A binder to this site on the MmcQ/YjbR family DNA-binding protein from Ligilactobacillus had to cover leucine and methionine side chains on a largely helical surface while accommodating the charged residues around them.

Target sequence: MNRDDFEKFVIQNYDASFDYPWKKSPRNEVFRHKDSKKWFALVMNVQKKWLGSDEDGMVDVVNLKCDKELVGSLQKEHGIFKAYHMNKENWVTVDLDGGVSDEKLKSLVRMSYDLTSGK

Starting nanobody (VHH): QVQLVESGGGLVQAGGSLRLSCAASGFTSKPLIYGWYRQAPGKQRELVAAIIGDRLAVYADFVEGRFTISRGNAKNTVYLQMNSLSVEDTAVYYCATDDGRGGSGSNYYWGQGTQVTVSS

Co-folded model of the target and the binder:
Amino acid sequence: MNRDDFEKFVIQNYDASFDYPWKKSPRNEVFRHKDSKKWFALVMNVQKKWLGSDEDGMVDVVNLKCDKELVGSLQKEHGIFKAYHMNKENWVTVDLDGGVSDEKLKSLVRMSYDLTSGK
Amino acid sequence: QVQLVESGGGLVQAGGSLRLSCAASGFTSKPLIYGWYRQAPGKQRELVAAIIGDRLAVYADFVEGRFTISRGNAKNTVYLQMNSLSVEDTAVYYCATDDGRGGSGSNYYWGQGTQVTVSS
Repeated sequence: MNRDDFEKFVIQNYDASFDYPWKKSPRNEVFRHKDSKKWFALVMNVQKKWLGSDEDGMVDVVNLKCDKELVGSLQKEHGIFKAYHMNKENWVTVDLDGGVSDEKLKSLVRMSYDLTSGK
Repeated sequence: QVQLVESGGGLVQAGGSLRLSCAASGFTSKPLIYGWYRQAPGKQRELVAAIIGDRLAVYADFVEGRFTISRGNAKNTVYLQMNSLSVEDTAVYYCATDDGRGGSGSNYYWGQGTQVTVSS
């Protein structure tokens, strides 16, 4: 699922909103719980080399919170990486350019949403 | 009340196989995450395998392709197929899952454990 499909999926299936909180990084898109305003996803456009690729070019990715005990194992899955610009112990970076199936991505979004739910 | 019941443990010779089962009941919502954990005497409990949703399976490094986690057709049962067992796999194996509701401080539920003993 690409970045546009990801936004539609999240807004249609979760009680969530999005905004662009950084003026210096205007394409960084934060998804939040509507009630608490806590964020659970961060979409970015990053250089492929930051994900360990030798290829030139940019890729859309999403940062998602994950269970601390699963972080290390998740990072071994194709299209799932150490967190970029986030706490590496509780977050992973997921490729939005076809590296991860829609089913897997939706499961990871649910995990992040649940882990960031709060009163 | 959520309950998890592990079965399938026992004594097996090195190189052998076991299939662990975890039957889950009492949920009002479908759990997202099932995990198998183990604890050997004097060691900390450690992740063996987890399945997130229906098909995202992840494994600890020491598994080295020998184990497979899966969900049953009704999705109230999770399995751990363990092949090529060695003495180092001797431990109590625990099933764990979330409550399927989400929310602050997501609850994880644990079974009582099943003993796996691998003899040389």

All structures and effects on binding described here were predicted by computation, not measured. Each variant was compared with its parent, the best design up to that point. Numbering is sequential along each chain, and substitutions are always in the binder.

G105S replaced a CDR3 glycine that had no steady contact with the target. The modelled interface improved, and this variant became the parent. Ser105 made a backbone hydrogen bond to target Asp67 and another hydrogen bond to Glu69, suggesting that a small polar residue suited this acidic patch.

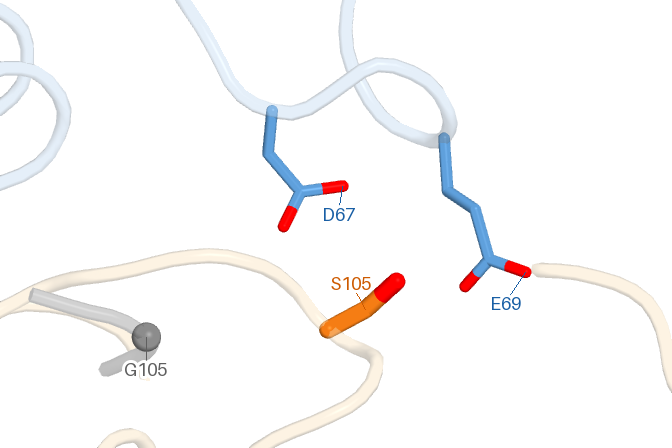
G105S near target Asp67 and Glu69, with the old residue in gray laid onto the new pose, the new side chain orange and target residues blue. Dashes in these pictures mark polar contacts in a single prediction; only those that persist from model to model count as bonds in the text.

L32F enlarged a CDR1 leucine that lay against target Arg110 and Met111, while S105G removed the serine bonded to Asp67 and Glu69. The modelled interface deteriorated. Phe32 also reached target Ser107, but the serine's bonds disappeared and binder Ile33 left target Leu70. The ring apparently could not compensate for losing the serine.

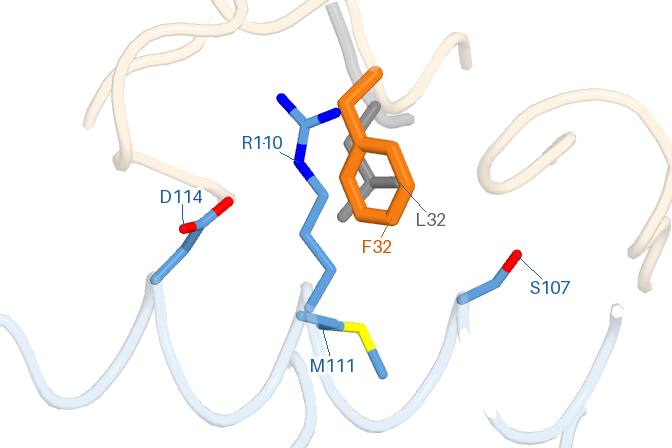
L32F with target Ser107, Arg110, Met111 and Asp114.

L32W and S105K replaced the same leucine and serine, and the modelled interface again deteriorated. Trp32 kept the leucine's partners and hydrogen-bonded to the backbone of target Ser107, whereas Lys105 found no steady partner despite the nearby acids. The lost serine bonds may explain the result, although neither substitution was tested alone.

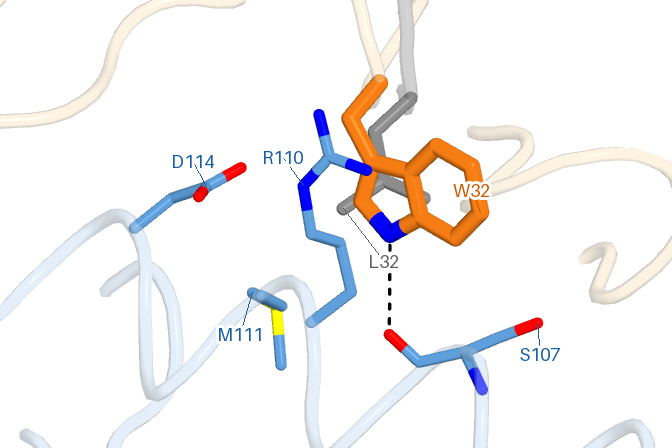
L32W with target Ser107, Arg110, Met111 and Asp114.

Y34M changed a CDR1 tyrosine without steady target contact, and R55V removed a CDR2 arginine salt-bridged to target Glu103. Together they improved the modelled interface, and both were carried forward. Val55 rested against target Glu103 and Lys104, Met34 made no steady contact, and binder Tyr37 lost a hydrogen bond to target Glu69. The salt bridge seemed dispensable, but the contacts did not clearly explain the gain.

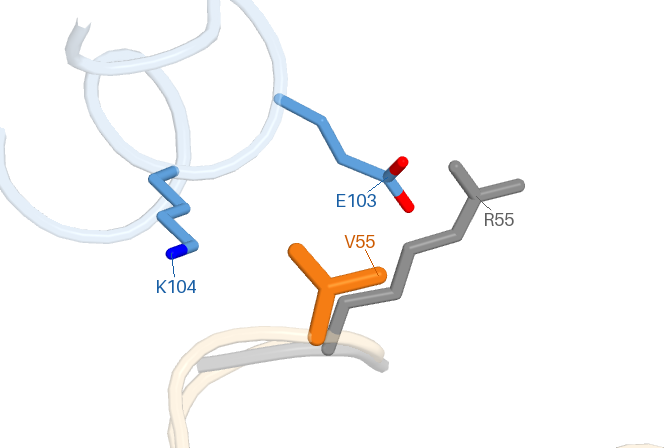
R55V beside target Glu103 and Lys104.

I33F put a ring in place of the CDR1 isoleucine touching target Leu70 and Met111. The modelled interface deteriorated sharply. Phe33 retained only Leu70, and binder Ile52 lost target Leu74 and Ser107, so the added bulk probably disturbed neighbouring packing.

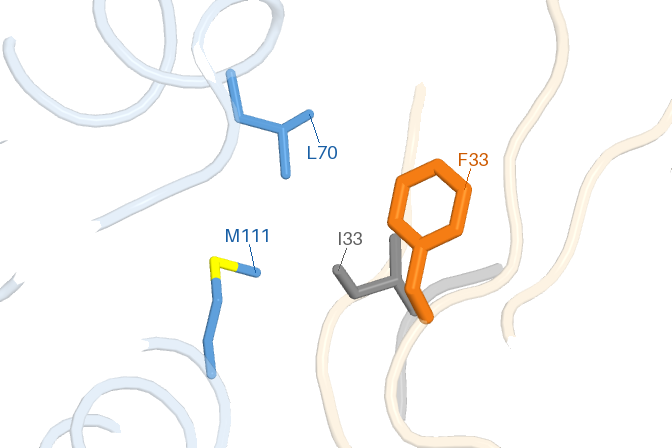
I33F beside target Leu70 and Met111.

I33L altered that isoleucine alongside I52S, which replaced a CDR2 residue contacting target Leu70, Leu74 and Ser107. The deterioration was severe, and no reliable model of the complex emerged. Putting a small hydroxyl-bearing residue against two leucines plausibly cost hydrophobic packing, though Leu33 may have contributed.

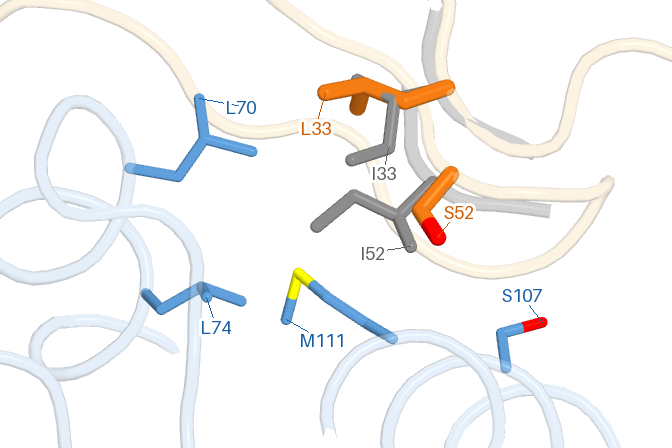
I52S and I33L laid onto the parent's pose, with target Leu70, Leu74, Ser107 and Met111.

V55H exchanged the valine next to target Glu103 and Lys104 for histidine. The modelled interface was essentially unchanged, and the parent kept its valine. His55 touched only Glu103, which suggested a fairly tolerant position.

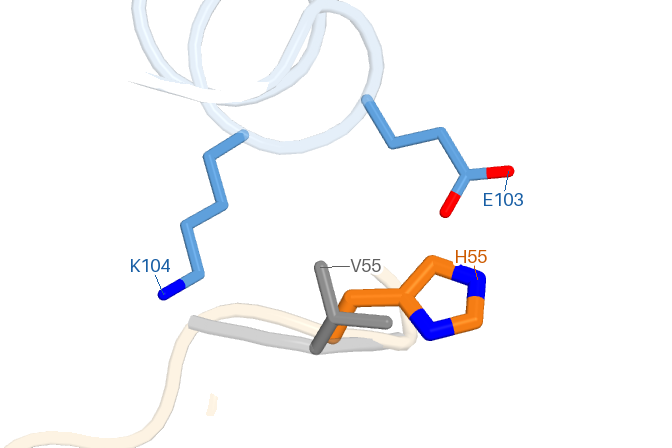
V55H beside target Glu103 and Lys104.

G53H added a side chain to a CDR2 glycine that only grazed target Ser107. This caused a large deterioration, and the binder could not be placed with confidence. There may have been too little room for histidine, or the loop may have needed glycine's backbone freedom.

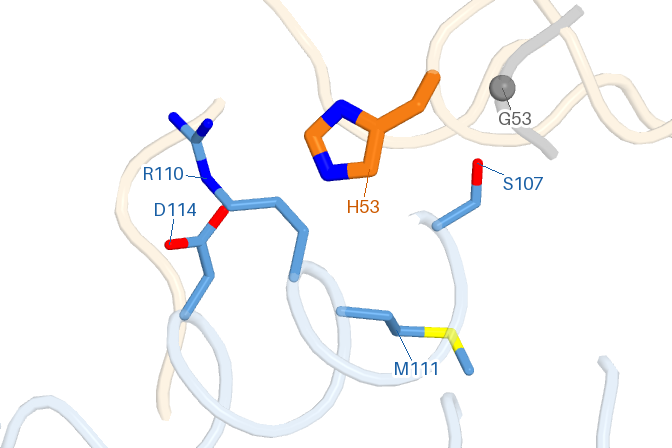
G53H with target Ser107, Arg110, Met111 and Asp114.

L56I reshaped a CDR2 leucine nestled among target Leu74, Glu77, Lys104 and Leu108, and S105Y replaced a serine that by now only brushed Asp67, Lys68 and Glu69. The pair made the modelled interface deteriorate. Tyr105 lay against target Glu69, but Ile56 missed Leu74 and binder Ile52 lost Ser107. Branching closer to the backbone may have fitted position 56 less well, although the tyrosine's effect was not isolated.

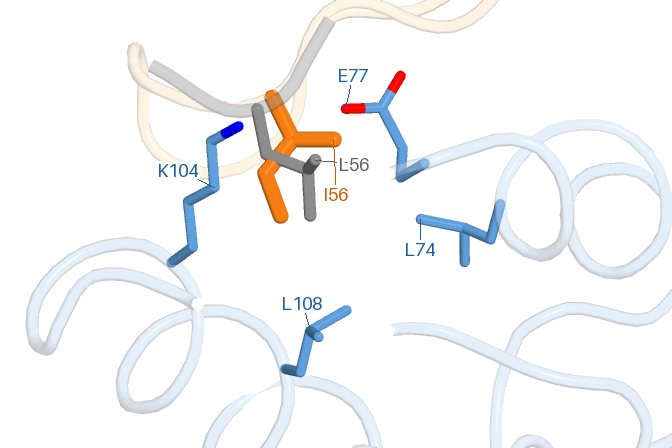
L56I among target Leu74, Glu77, Lys104 and Leu108.

L56E put a charge at that leucine's position, and S105N put an amide at the serine's. The modelled interface deteriorated greatly and the pose shifted. Glu56 ended up against target Arg110, Asn105 had no steady contact, and binder Ile52 left target Leu70 and Leu74. A carboxylate was probably unwelcome between two target leucines and beside Glu77.

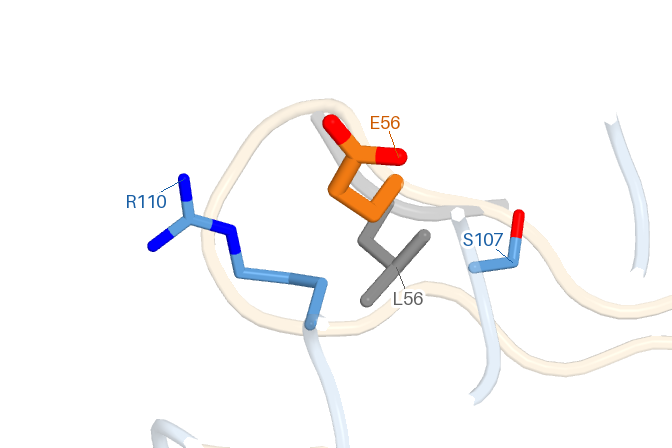
L56E with target Ser107 and Arg110, the old binder laid onto the new pose.

A50V enlarged a CDR2 alanine in marginal contact with target Leu70, while V55H replaced the valine beside Glu103 and Lys104. Here the modelled interface deteriorated. Val50 met Leu70 and His55 hydrogen-bonded to Glu103, but binder Ile33 and Ile52 both lost Leu70. Since V55H alone had been neutral, Val50 was the likelier cause, perhaps by crowding out the isoleucines.

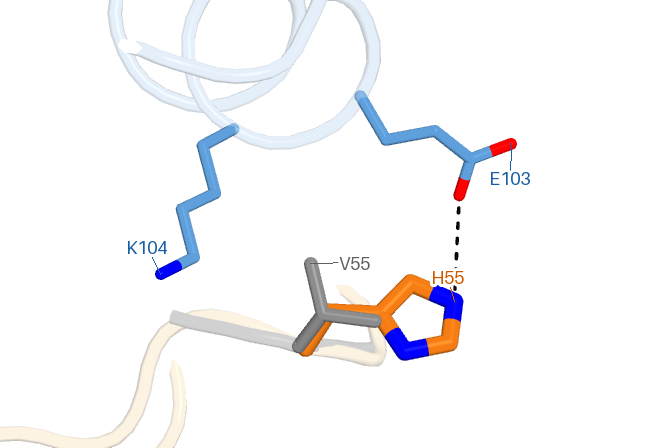
V55H, made together with A50V, beside target Glu103 and Lys104.

L32P replaced the leucine then touching target Ser107, Arg110 and Met111, and S105P replaced the serine skimming the acidic patch. With both prolines, the modelled interface deteriorated. Pro32 touched target Asp114 instead, Pro105 met Glu69, and binder Asp98 came close to target Asp67. Lost packing, backbone constraint and repulsion between the aspartates could each have contributed.

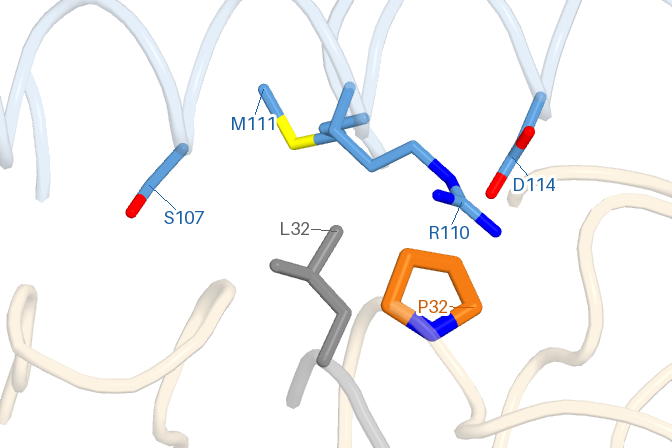
L32P with target Ser107, Arg110, Met111 and Asp114.

I33L and A50L changed the isoleucine on target Leu70 and Met111 and the alanine at the edge of Leu70. A steep deterioration of the modelled interface followed. Leu50 contacted Leu70, but Leu33 scarcely reached Met111 and binder Ile52 lost all its packing. As with valine, a larger residue at position 50 seemed to gain contact at its neighbours' expense, though the two substitutions could not be separated.

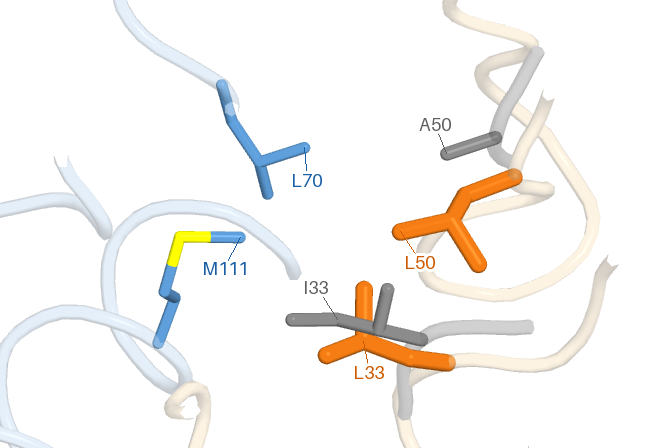
I33L and A50L beside target Leu70 and Met111.

I52P replaced the isoleucine on target Leu70, Leu74 and Ser107, and Y59H changed a CDR2 tyrosine with a backbone hydrogen bond to Ser73. The modelled interface deteriorated drastically, leaving no trustworthy pose. A backbone bond need not depend on the side chain, so suspicion fell mainly on the proline, which could both remove packing and distort the loop.

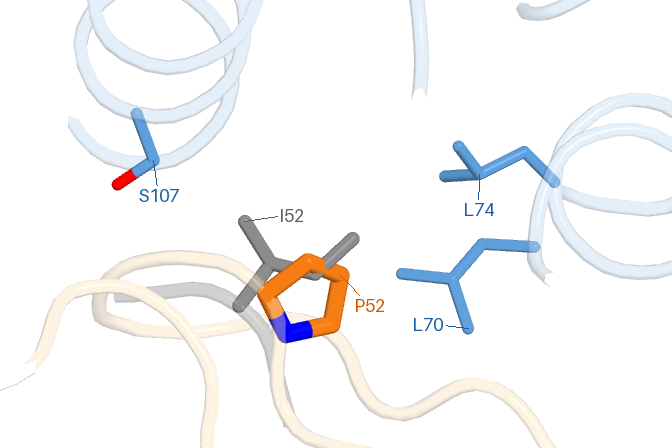
I52P laid onto the parent's pose, with target Leu70, Leu74 and Ser107.

K30R changed a CDR1 lysine with no steady contact, and G102R replaced a CDR3 glycine that lightly touched target Asp114. The modelled interface improved, and both substitutions joined the parent. Arg102 hydrogen-bonded to the backbone of target Asn13 and lay along Tyr14, Arg110 and Tyr113, despite sharing a positive charge with Arg110. Binder Gly100 and Gly103 gained backbone hydrogen bonds to target Arg110 and Asp114, respectively. Arg30 still had no steady partner, so the broader CDR3 contact was the likelier, though unproven, explanation.

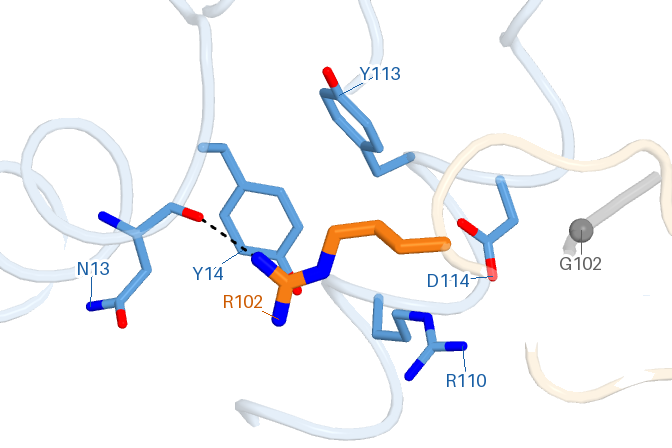
G102R with target Asn13, Tyr14, Arg110, Tyr113 and Asp114, the old binder laid onto the new pose.

L32M replaced the leucine on target Arg110 and Met111, while D54R reversed the charge of a CDR2 aspartate close to target Glu103. The modelled interface deteriorated strongly. Met32 lost Met111, Arg54 only grazed Glu103 and Ser107, and binder Gly100 and Arg102 lost their hydrogen bonds to the target. The reversal yielded no salt bridge, and any relief of repulsion was apparently outweighed.

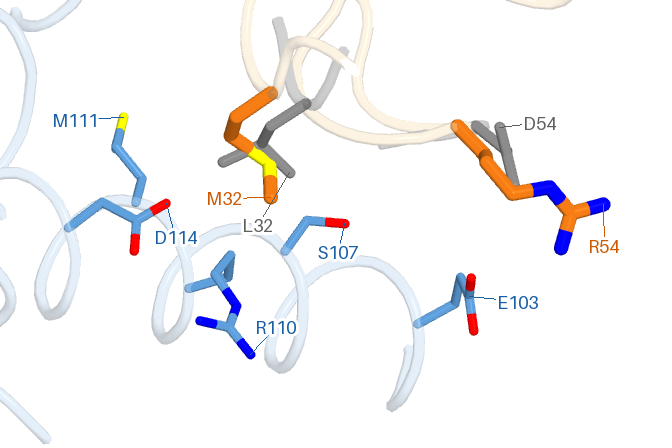
L32M and D54R with target Glu103, Ser107, Arg110, Met111 and Asp114.

G53N replaced the glycine near target Ser107, and G103Y replaced a CDR3 glycine with backbone hydrogen bonds to target Asp114 and Ser117. The modelled interface deteriorated by a wide margin. Asn53 hydrogen-bonded to Ser107, while Tyr103 bonded to target Asp67 and Asp114 and touched Met111 and Leu115. However, binder Ile33, Ala50 and Ile52 all left target Leu70, so the new contacts probably came at the cost of the hydrophobic core.

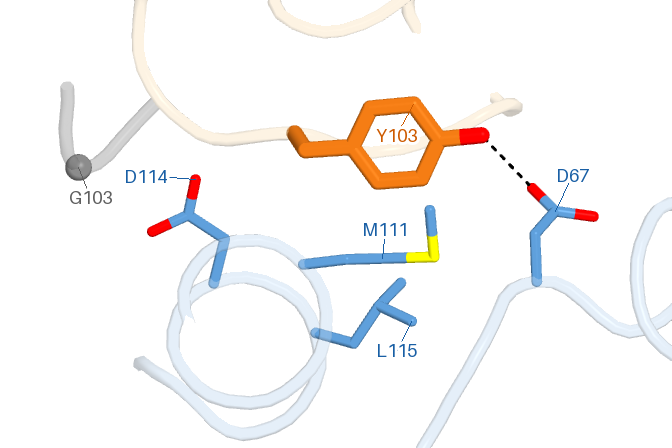
G103Y with target Asp67, Met111, Asp114 and Leu115, the old binder laid onto the new pose.

The best design overall carried K30R, Y34M, R55V, G102R and G105S. Its modelled interface was greatly improved over the start and was predicted with confidence.

Final sequence: QVQLVESGGGLVQAGGSLRLSCAASGFTSRPLIMGWYRQAPGKQRELVAAIIGDVLAVYADFVEGRFTISRGNAKNTVYLQMNSLSVEDTAVYYCATDDGRRGSSSNYYWGQGTQVTVSS

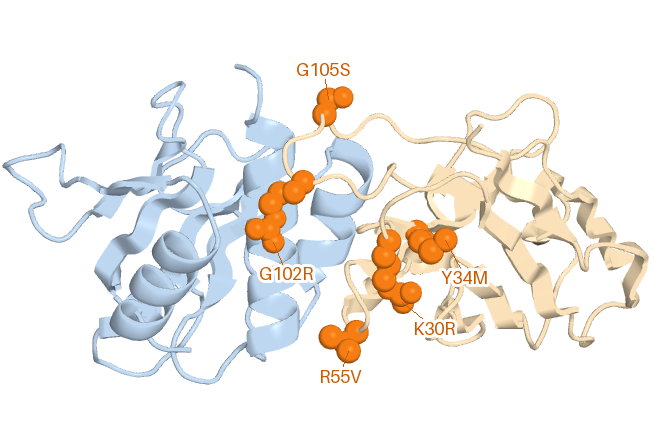
The whole final complex, with the target pale blue, the binder pale orange and side chains that differ from the start as orange spheres.

The predictions favored a closely fitted aliphatic core: binder Ile33 and Ile52 over target Leu70, Leu74 and Met111, flanked by binder Leu32 on target Arg110 and Met111 and binder Leu56 on target Leu74, Lys104 and Leu108. Small neighbours, alanine at binder position 50 and glycine at 53, appeared to let that core seat. At the edges, position 55 accepted valine or histidine, serine was preferred to glycine at 105, and the best design had arginine at 102 reaching target Tyr14 and Tyr113, supported by backbone bonds from binder Gly100 and Gly103.

The predictions disfavored phenylalanine at binder position 33 and histidine at 53. On the less direct evidence of paired substitutions, they also argued against enlarging position 50, replacing Leu32 or Ile52, or placing an acid at 56. Added contacts did not pay in variants where the binder's isoleucines lost their hold on target Leu70 or Leu74.